Client: The target is a GNAT family acetyltransferase from Bacillales, or possibly one domain of it: MEFEFTKLEDEEFAFRNMKDDEVLAEISWTMLGDVMAVEHTFVSPTLRGQGVAKKLLDRAADYAREHDYKMEPICSYVVTAFERYDEYKDIKA

The starting nanobody, numbered sequentially along its chain, is: QVQLVETGGGLVQAGGSLRLSCAASGRTFSDLFIAWFRQAPGTEREFVALILNGRFRHYADSVKGRFVISRDNDKNMAYLQMNSLKSEDTAIYYCGAVELSEIVRILSPRSYKYWGQGTQVTVSS

A model of the two together, with the target as the first chain:
Amino acid sequence: MEFEFTKLEDEEFAFRNMKDDEVLAEISWTMLGDVMAVEHTFVSPTLRGQGVAKKLLDRAADYAREHDYKMEPICSYVVTAFERYDEYKDIKA
Amino acid sequence: QVQLVETGGGLVQAGGSLRLSCAASGRTFSDLFIAWFRQAPGTEREFVALILNGRFRHYADSVKGRFVISRDNDKNMAYLQMNSLKSEDTAIYYCGAVELSEIVRILSPRSYKYWGQGTQVTVSS
Repeated sequence: MEFEFTKLEDEEFAFRNMKDDEVLAEISWTMLGDVMAVEHTFVSPTLRGQGVAKKLLDRAADYAREHDYKMEPICSYVVTAFERYDEYKDIKA
Repeated sequence: QVQLVETGGGLVQAGGSLRLSCAASGRTFSDLFIAWFRQAPGTEREFVALILNGRFRHYADSVKGRFVISRDNDKNMAYLQMNSLKSEDTAIYYCGAVELSEIVRILSPRSYKYWGQGTQVTVSS
């Protein structure tokens, strides 16, 4: 599954999966210096059962590693994922 | 709903200090994302400071190193310690709040649902 990097407004960015101009999946964050404040995770019901939320988080995590950013989770999915999985310890803010 | 009240503003000479307080009622701070903004006459509200998860602090470049944000969830209070004040810091200071589950674009004042009436800070040279 491919995610498009999108700049939104006010230092907000996202990775999105799109179909016909509709957002089917998204993880978004605001940049606070070199920290990604991860605020929103959305997966369309049409994509349920495919682990898309984890794929979004992993793509955002790879982006953080590529740029030497850290991630501070705000949205509940990412808060839970950071508690559940050890693989994000290197990018925790 | 949520009511916010800012206090601690006033007139101070350049180089001085003030401590602002934001008191919340109607809901505990643990459910709210809180940030400080300010507005000078003829301008839009601009971001000043925020605190994430009780420990990560972020500041506008213009106040970095001079201002310190903190919060006390047990008292439903947020604070802004303002040191080394300059005339450019003259503004009405607001605390803004929104539910943690609803926050996006955390540097934008448009993302906050609840606002106090503000407290005036005037820095004389």

Consultant: All structures and outcomes here are computed by a model, so they are plausible but untested by experiment.

Client: What does R105K do in the binder's CDR3?

Consultant: Predicted affinity falls. R105 forms a salt bridge with the target's E12, whereas lysine pairs with E9, keeping the backbone hydrogen bond to E39. The binder's R110 also loses its bridge to D10, and V104 its packing on E39. Preserving the charge apparently does not preserve the surrounding contacts.

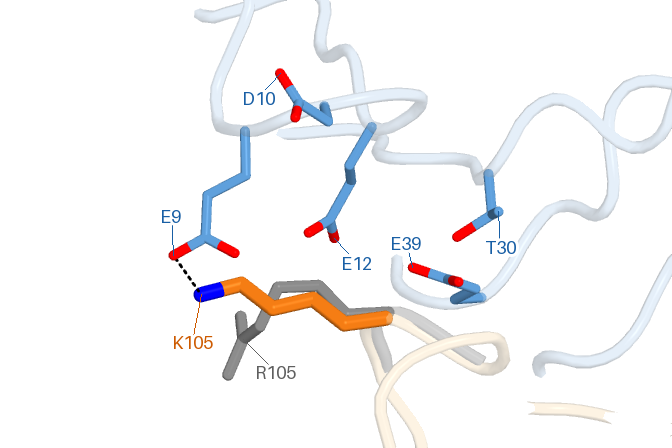
R105K near the target's E9, E12 and E39, with the old side chain gray, the new one orange and target residues blue. These views use one predicted model apiece and draw its polar contacts as dashes; only those that persist from model to model count as bonds in the text.

Client: What about L107W+S108N, further along that loop?

Consultant: This candidate badly underperforms in silico, with no reliable bound structure. L107 normally rests against the target's T30 and L32, and S108 against D10. Tryptophan may be too bulky, but the two substitutions cannot be judged separately.

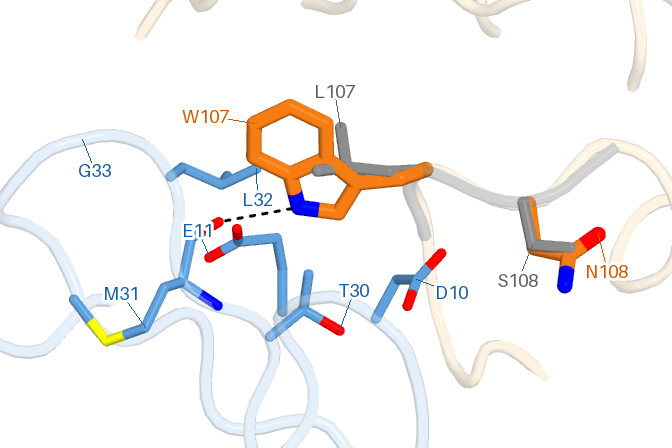
L107W+S108N beside the target's D10, E11, T30 and L32.

Client: How does F56Q fare in CDR2?

Consultant: It is predicted to diminish binding. The phenylalanine ring covers the target's L32 and V35, while glutamine only grazes V35, E72 and A93. The binder's L52 also trades I74 for L32. A polar amide is probably a poor cover for this hydrophobic patch.

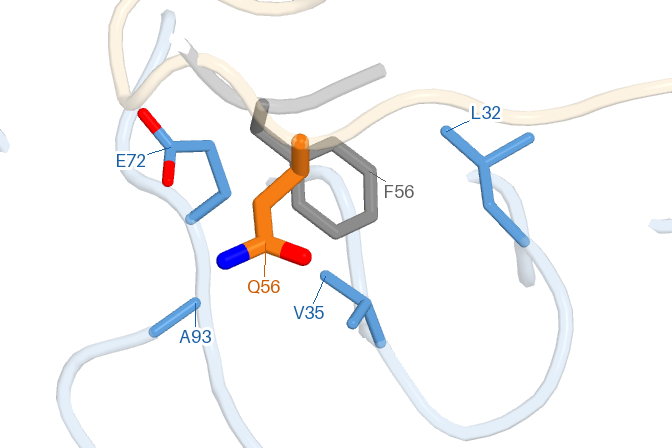
F56Q with the target's L32, V35, E72 and A93.

Client: And L50D, also in CDR2?

Consultant: By the model, it is far less likely to bind, and no dependable pose emerges. L50 sits against the target's L32. Aspartate would remove that nonpolar contact and put a charge beside a hydrocarbon side chain, which is usually costly.

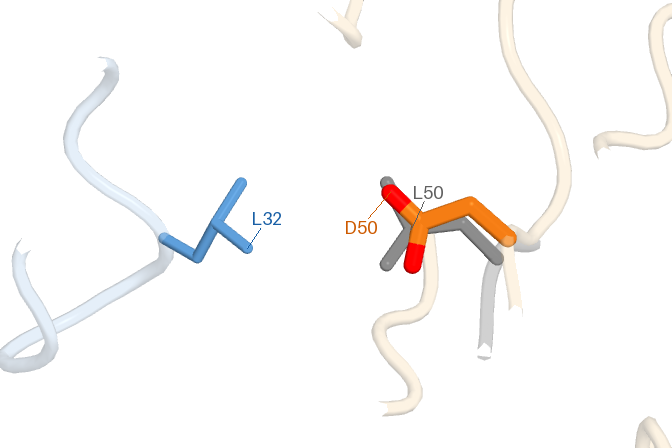
L50D, overlaid on the earlier pose, beside the target's L32.

Client: What happens with R55I+H58L?

Consultant: Predicted affinity drops sharply, and the model cannot place the binder with confidence. In the starting design, these CDR2 residues supply a salt bridge from R55 to the target's E72 and packing from H58 onto L32. Isoleucine cannot pair with an acid and leucine lacks the flat ring, so either could be responsible.

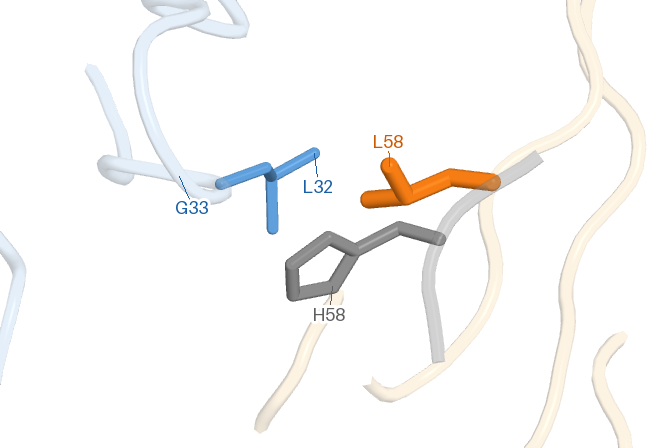
H58L next to the target's L32 and G33.

Client: How does N53V+L100F compare?

Consultant: It underperforms the running best in silico. In CDR2, N53 hydrogen-bonds to the target's E72, and valine makes no lasting contact. In CDR3, phenylalanine only brushes I74, as L100 does, while the binder's I106 slips off I74. The lost hydrogen bond may matter, though the pair hides each substitution's share.

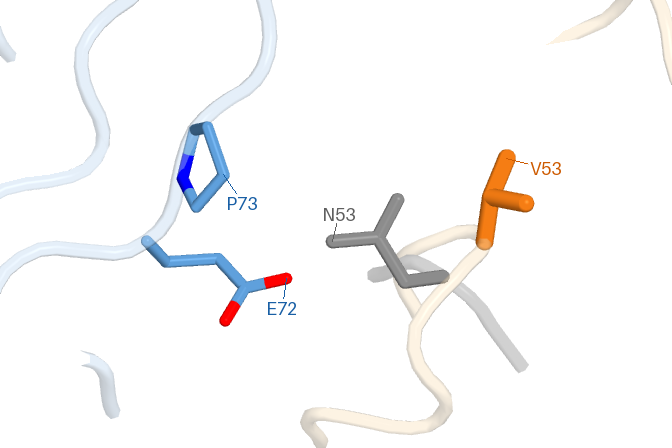
N53V near the target's E72 and P73.

Client: What does V104I do in CDR3?

Consultant: Predicted affinity is about the same, so the starting design remains the running best. Valine packs against the target's E39, while isoleucine lightly touches E12, E39 and H40. Extra hydrocarbon seems to offer little to such polar neighbours.

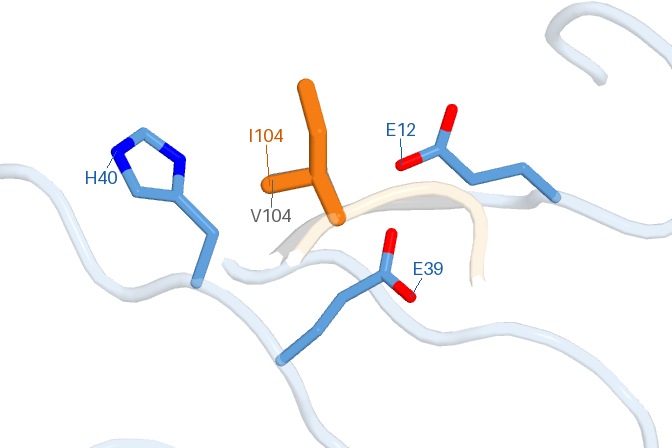
V104I with the target's E12, E39 and H40.

Client: And I106Y?

Consultant: It is predicted to diminish binding severely, leaving no trustworthy pose. I106 nestles among the target's T30, L32 and I74, on a largely nonpolar surface. The longer, rigid tyrosine probably cannot fit where the branched isoleucine does.

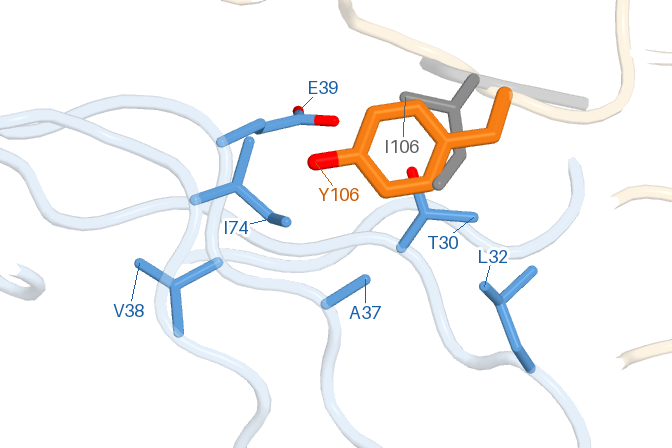
I106Y amid target residues including T30, L32 and I74.

Client: What comes of L50I+F56R?

Consultant: Predicted affinity is lower. Isoleucine loses the contact that L50 has with the target's L32. R56 keeps V35 and gains a salt bridge to E72, but it too leaves L32. The binder's N53 also loses E72, and I106 loses I74. The new ion pair apparently cannot repay these losses, though neither substitution is isolated.

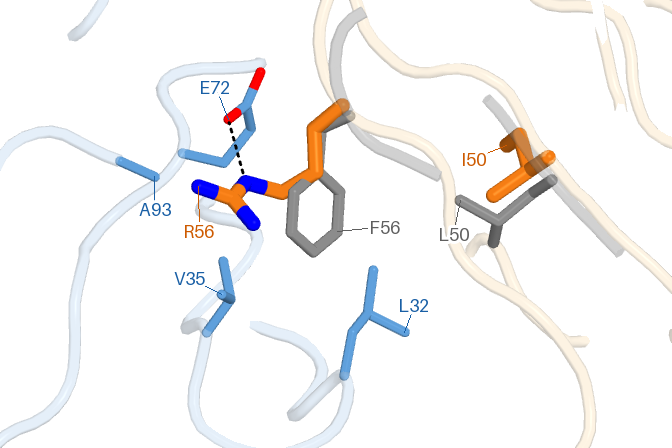
L50I+F56R near the target's L32, V35, E72 and A93.

Client: How about L52G in CDR2?

Consultant: The candidate is less likely to bind, by the model. L52 lies against the target's E72 and I74, and glycine has no side chain to do so. The binder's F33 and F56 take up contact with I74, but L50 loses L32, N53 loses E72 and F56 loses V35. The leucine seems to keep its neighbours in position.

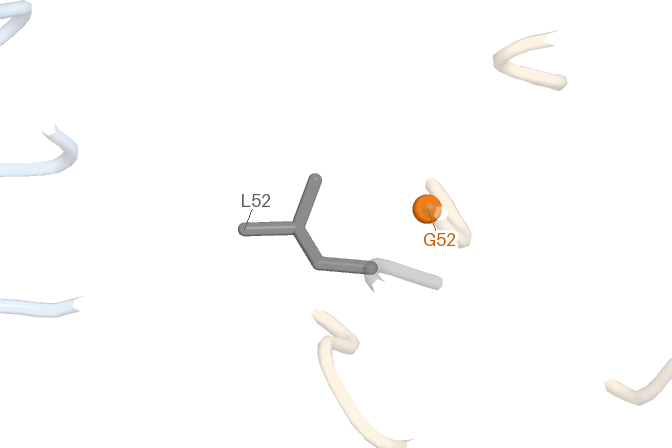
L52G, with the old binder overlaid on the new pose and no target residue close enough to draw.

Client: What is the effect of R55K?

Consultant: Predicted affinity is essentially unchanged, and the substitution is not kept. Arginine's salt bridge to the target's E72 disappears, and lysine finds no stable partner. That bridge therefore looks dispensable, although a positive charge nearby may still help.

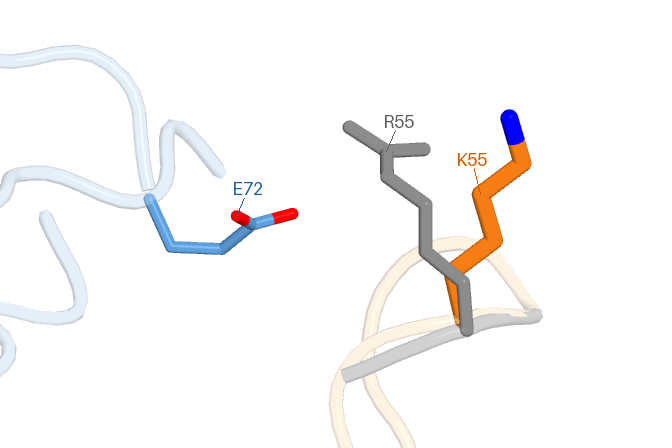
R55K beside the target's E72.

Client: And H58Y+R105N?

Consultant: This pair outperforms the starting design in silico and becomes the running best. Y58 rests on the target's L32, as histidine does. N105 gives up the salt bridge to E12 but still packs there, keeps the backbone hydrogen bond to E39, and adds a backbone bond to E12 and a hydrogen bond to E9. A larger ring or better hydrogen bonding could explain the gain, so neither substitution gets sole credit.

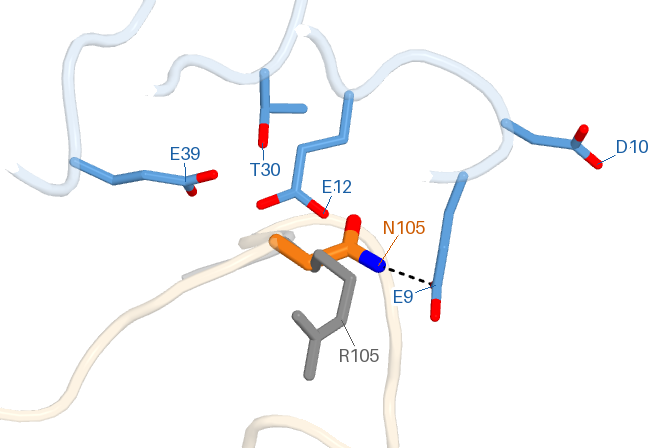
R105N near the target's E9, E12 and E39.

Client: On that background, what does L52K do?

Consultant: Predicted affinity falls steeply, and no convincing complex forms. Lysine might seem a partner for the target's E72, but L52 also packs against I74. The position probably needs nonpolar bulk and is too sheltered for a charge.

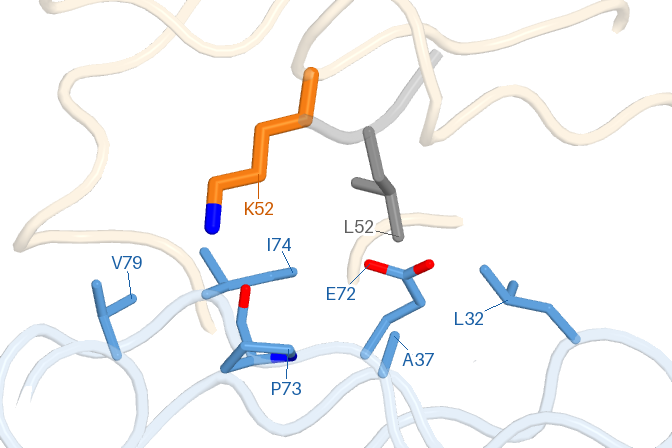
L52K, overlaid on the earlier pose, near the target's L32, E72 and I74.

Client: What about L52D+I103V?

Consultant: Together they are predicted to diminish binding. D52 replaces leucine's packing with a negative charge close to the target's E72. The binder's N53 loses its hydrogen bonds to E72 and the P73 backbone, and I106 loses I74. In CDR3, I103 skims E39 and I74, and valine skims only E39. Charge repulsion is a plausible cause, but this pair alone cannot establish it.

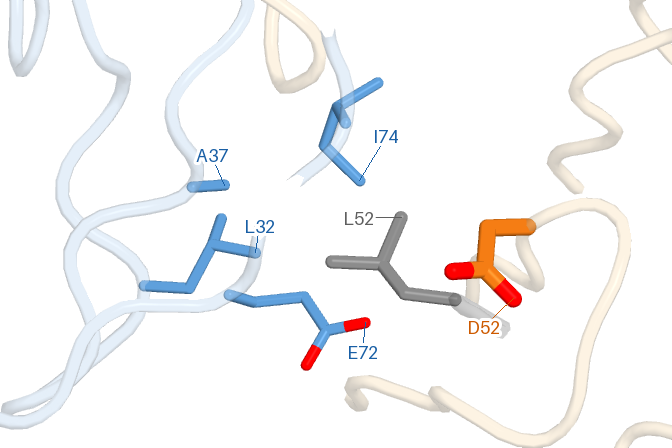
L52D with the target's L32, A37, E72 and I74.

Client: And I103V by itself?

Consultant: Predicted affinity rises, and V103 joins Y58 and N105 in the running best. Where isoleucine only skims the target's E39 and I74, valine packs properly against I74, perhaps because the smaller side chain lets the loop settle. This also points to L52D as the harmful half of the previous candidate.

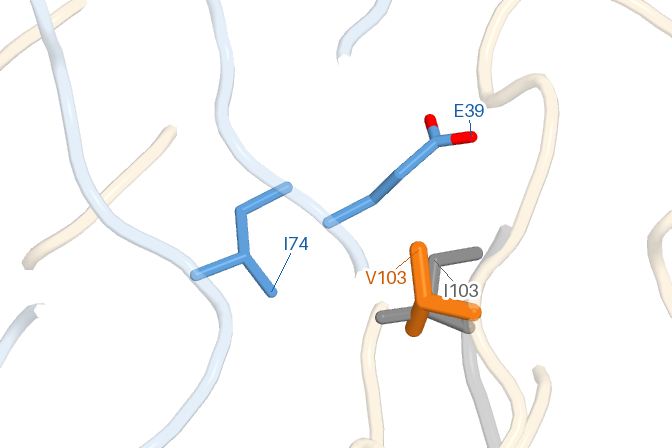
I103V beside the target's E39 and I74.

Client: How does N105D fare?

Consultant: It is much less likely to bind, by the model, which finds no reliable placement for it. N105 packs on the target's E12 and makes backbone hydrogen bonds to E12 and E39. Aspartate has nearly the same shape, so repulsion from these glutamates is the likely problem.

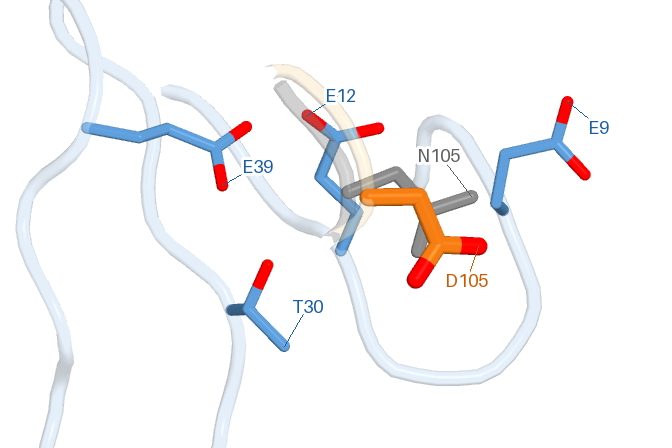
N105D, overlaid on the earlier pose, among the target's E9, E12, T30 and E39.

Client: What does L107H do?

Consultant: Predicted affinity is far lower. In the running best, L107 packs against the target's E11, T30 and L32, whereas histidine barely reaches T30 and L32. The binder's V103 also loses I74, and I106 loses L32. The polar ring seems to loosen the hydrophobic grip of much of CDR3.

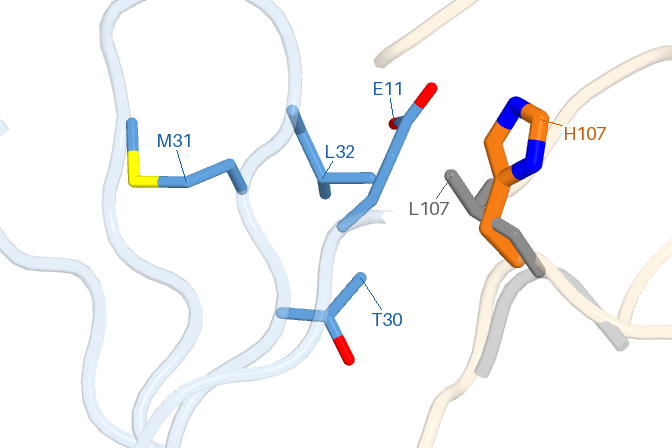
L107H with the target's E11, T30, M31 and L32.

Client: And V104R?

Consultant: It is predicted to boost binding and is carried into the running best. Valine now has only glancing contact with the target's E12 and E39. Arginine forms salt bridges with E12, E26 and E39 and packs against E39 and H40. It also approaches the target's positively charged R16, but the acidic cluster apparently outweighs that repulsion.

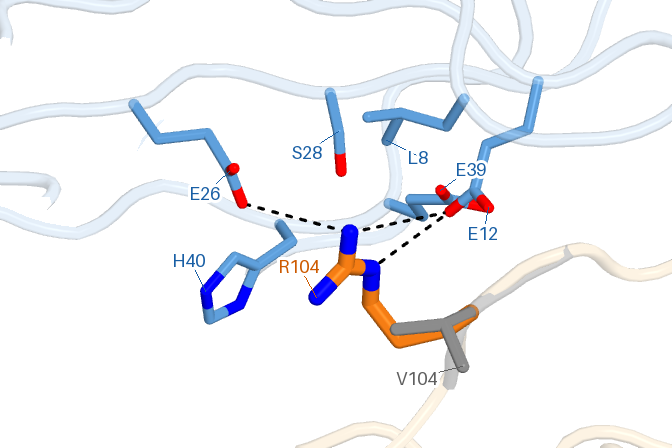
V104R amid target residues including E12, E26, E39 and H40.

Client: What happens with L100P?

Consultant: This candidate underperforms in silico. Leucine and proline both just graze the target's I74, so direct contact does not explain it. Elsewhere the binder's F33, Y58 and I106 gain contacts, but L52 leaves I74 and N53 loses its hydrogen bonds to E72 and P73. Proline may reshape CDR3 and shift how CDR2 sits.

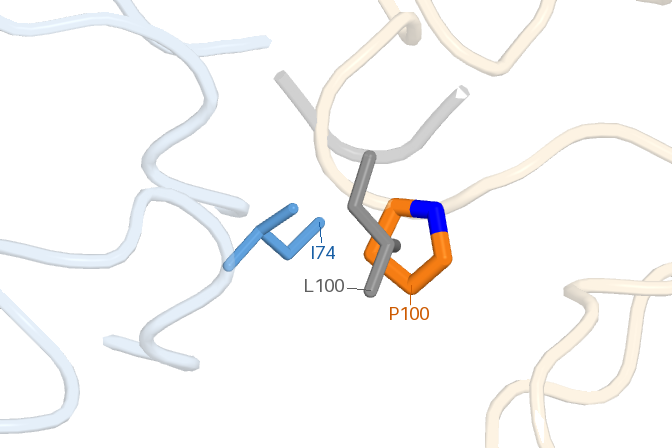
L100P near the target's I74.

Client: Which design is best overall?

Consultant: The one carrying H58Y+I103V+V104R+R105N. Its predicted affinity is far higher than the starting design's, and its interface is modelled with confidence. Its sequence is: QVQLVETGGGLVQAGGSLRLSCAASGRTFSDLFIAWFRQAPGTEREFVALILNGRFRYYADSVKGRFVISRDNDKNMAYLQMNSLKSEDTAIYYCGAVELSEVRNILSPRSYKYWGQGTQVTVSS

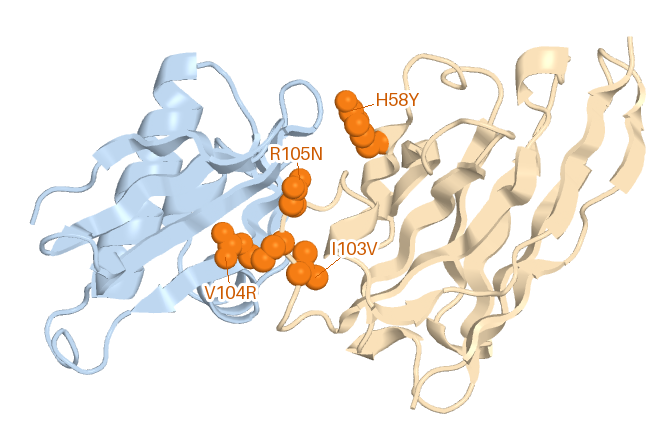
The final complex, with the target pale blue, the binder pale orange and the side chains that differ from the start as orange spheres.

Client: So what does this target want from a binder?

Consultant: The predictions favor close-fitting nonpolar cover for the target's T30, L32, V35 and I74. The binder supplies it with leucines at 50, 52 and 107, isoleucine at 106, a small valine at 103, and aromatic rings at 56 and 58.

Around that patch, they favor polar partners for the target's glutamates. Arginine at binder position 104 reaches E12, E26 and E39, while a neutral asparagine at 105, favored together with Y58, bonds to E12 and E39 through the backbone. N53 hydrogen-bonds to E72 and P73, whereas the salt bridge from R55 appears optional.

They argue against acidic side chains at binder positions 50, 52 and 105, polar or charged replacements for the hydrophobic core, large rings at 106 or 107, glycine at 52 and proline at 100. Positive charge looks useful where it reaches the acidic cluster without giving up nonpolar packing.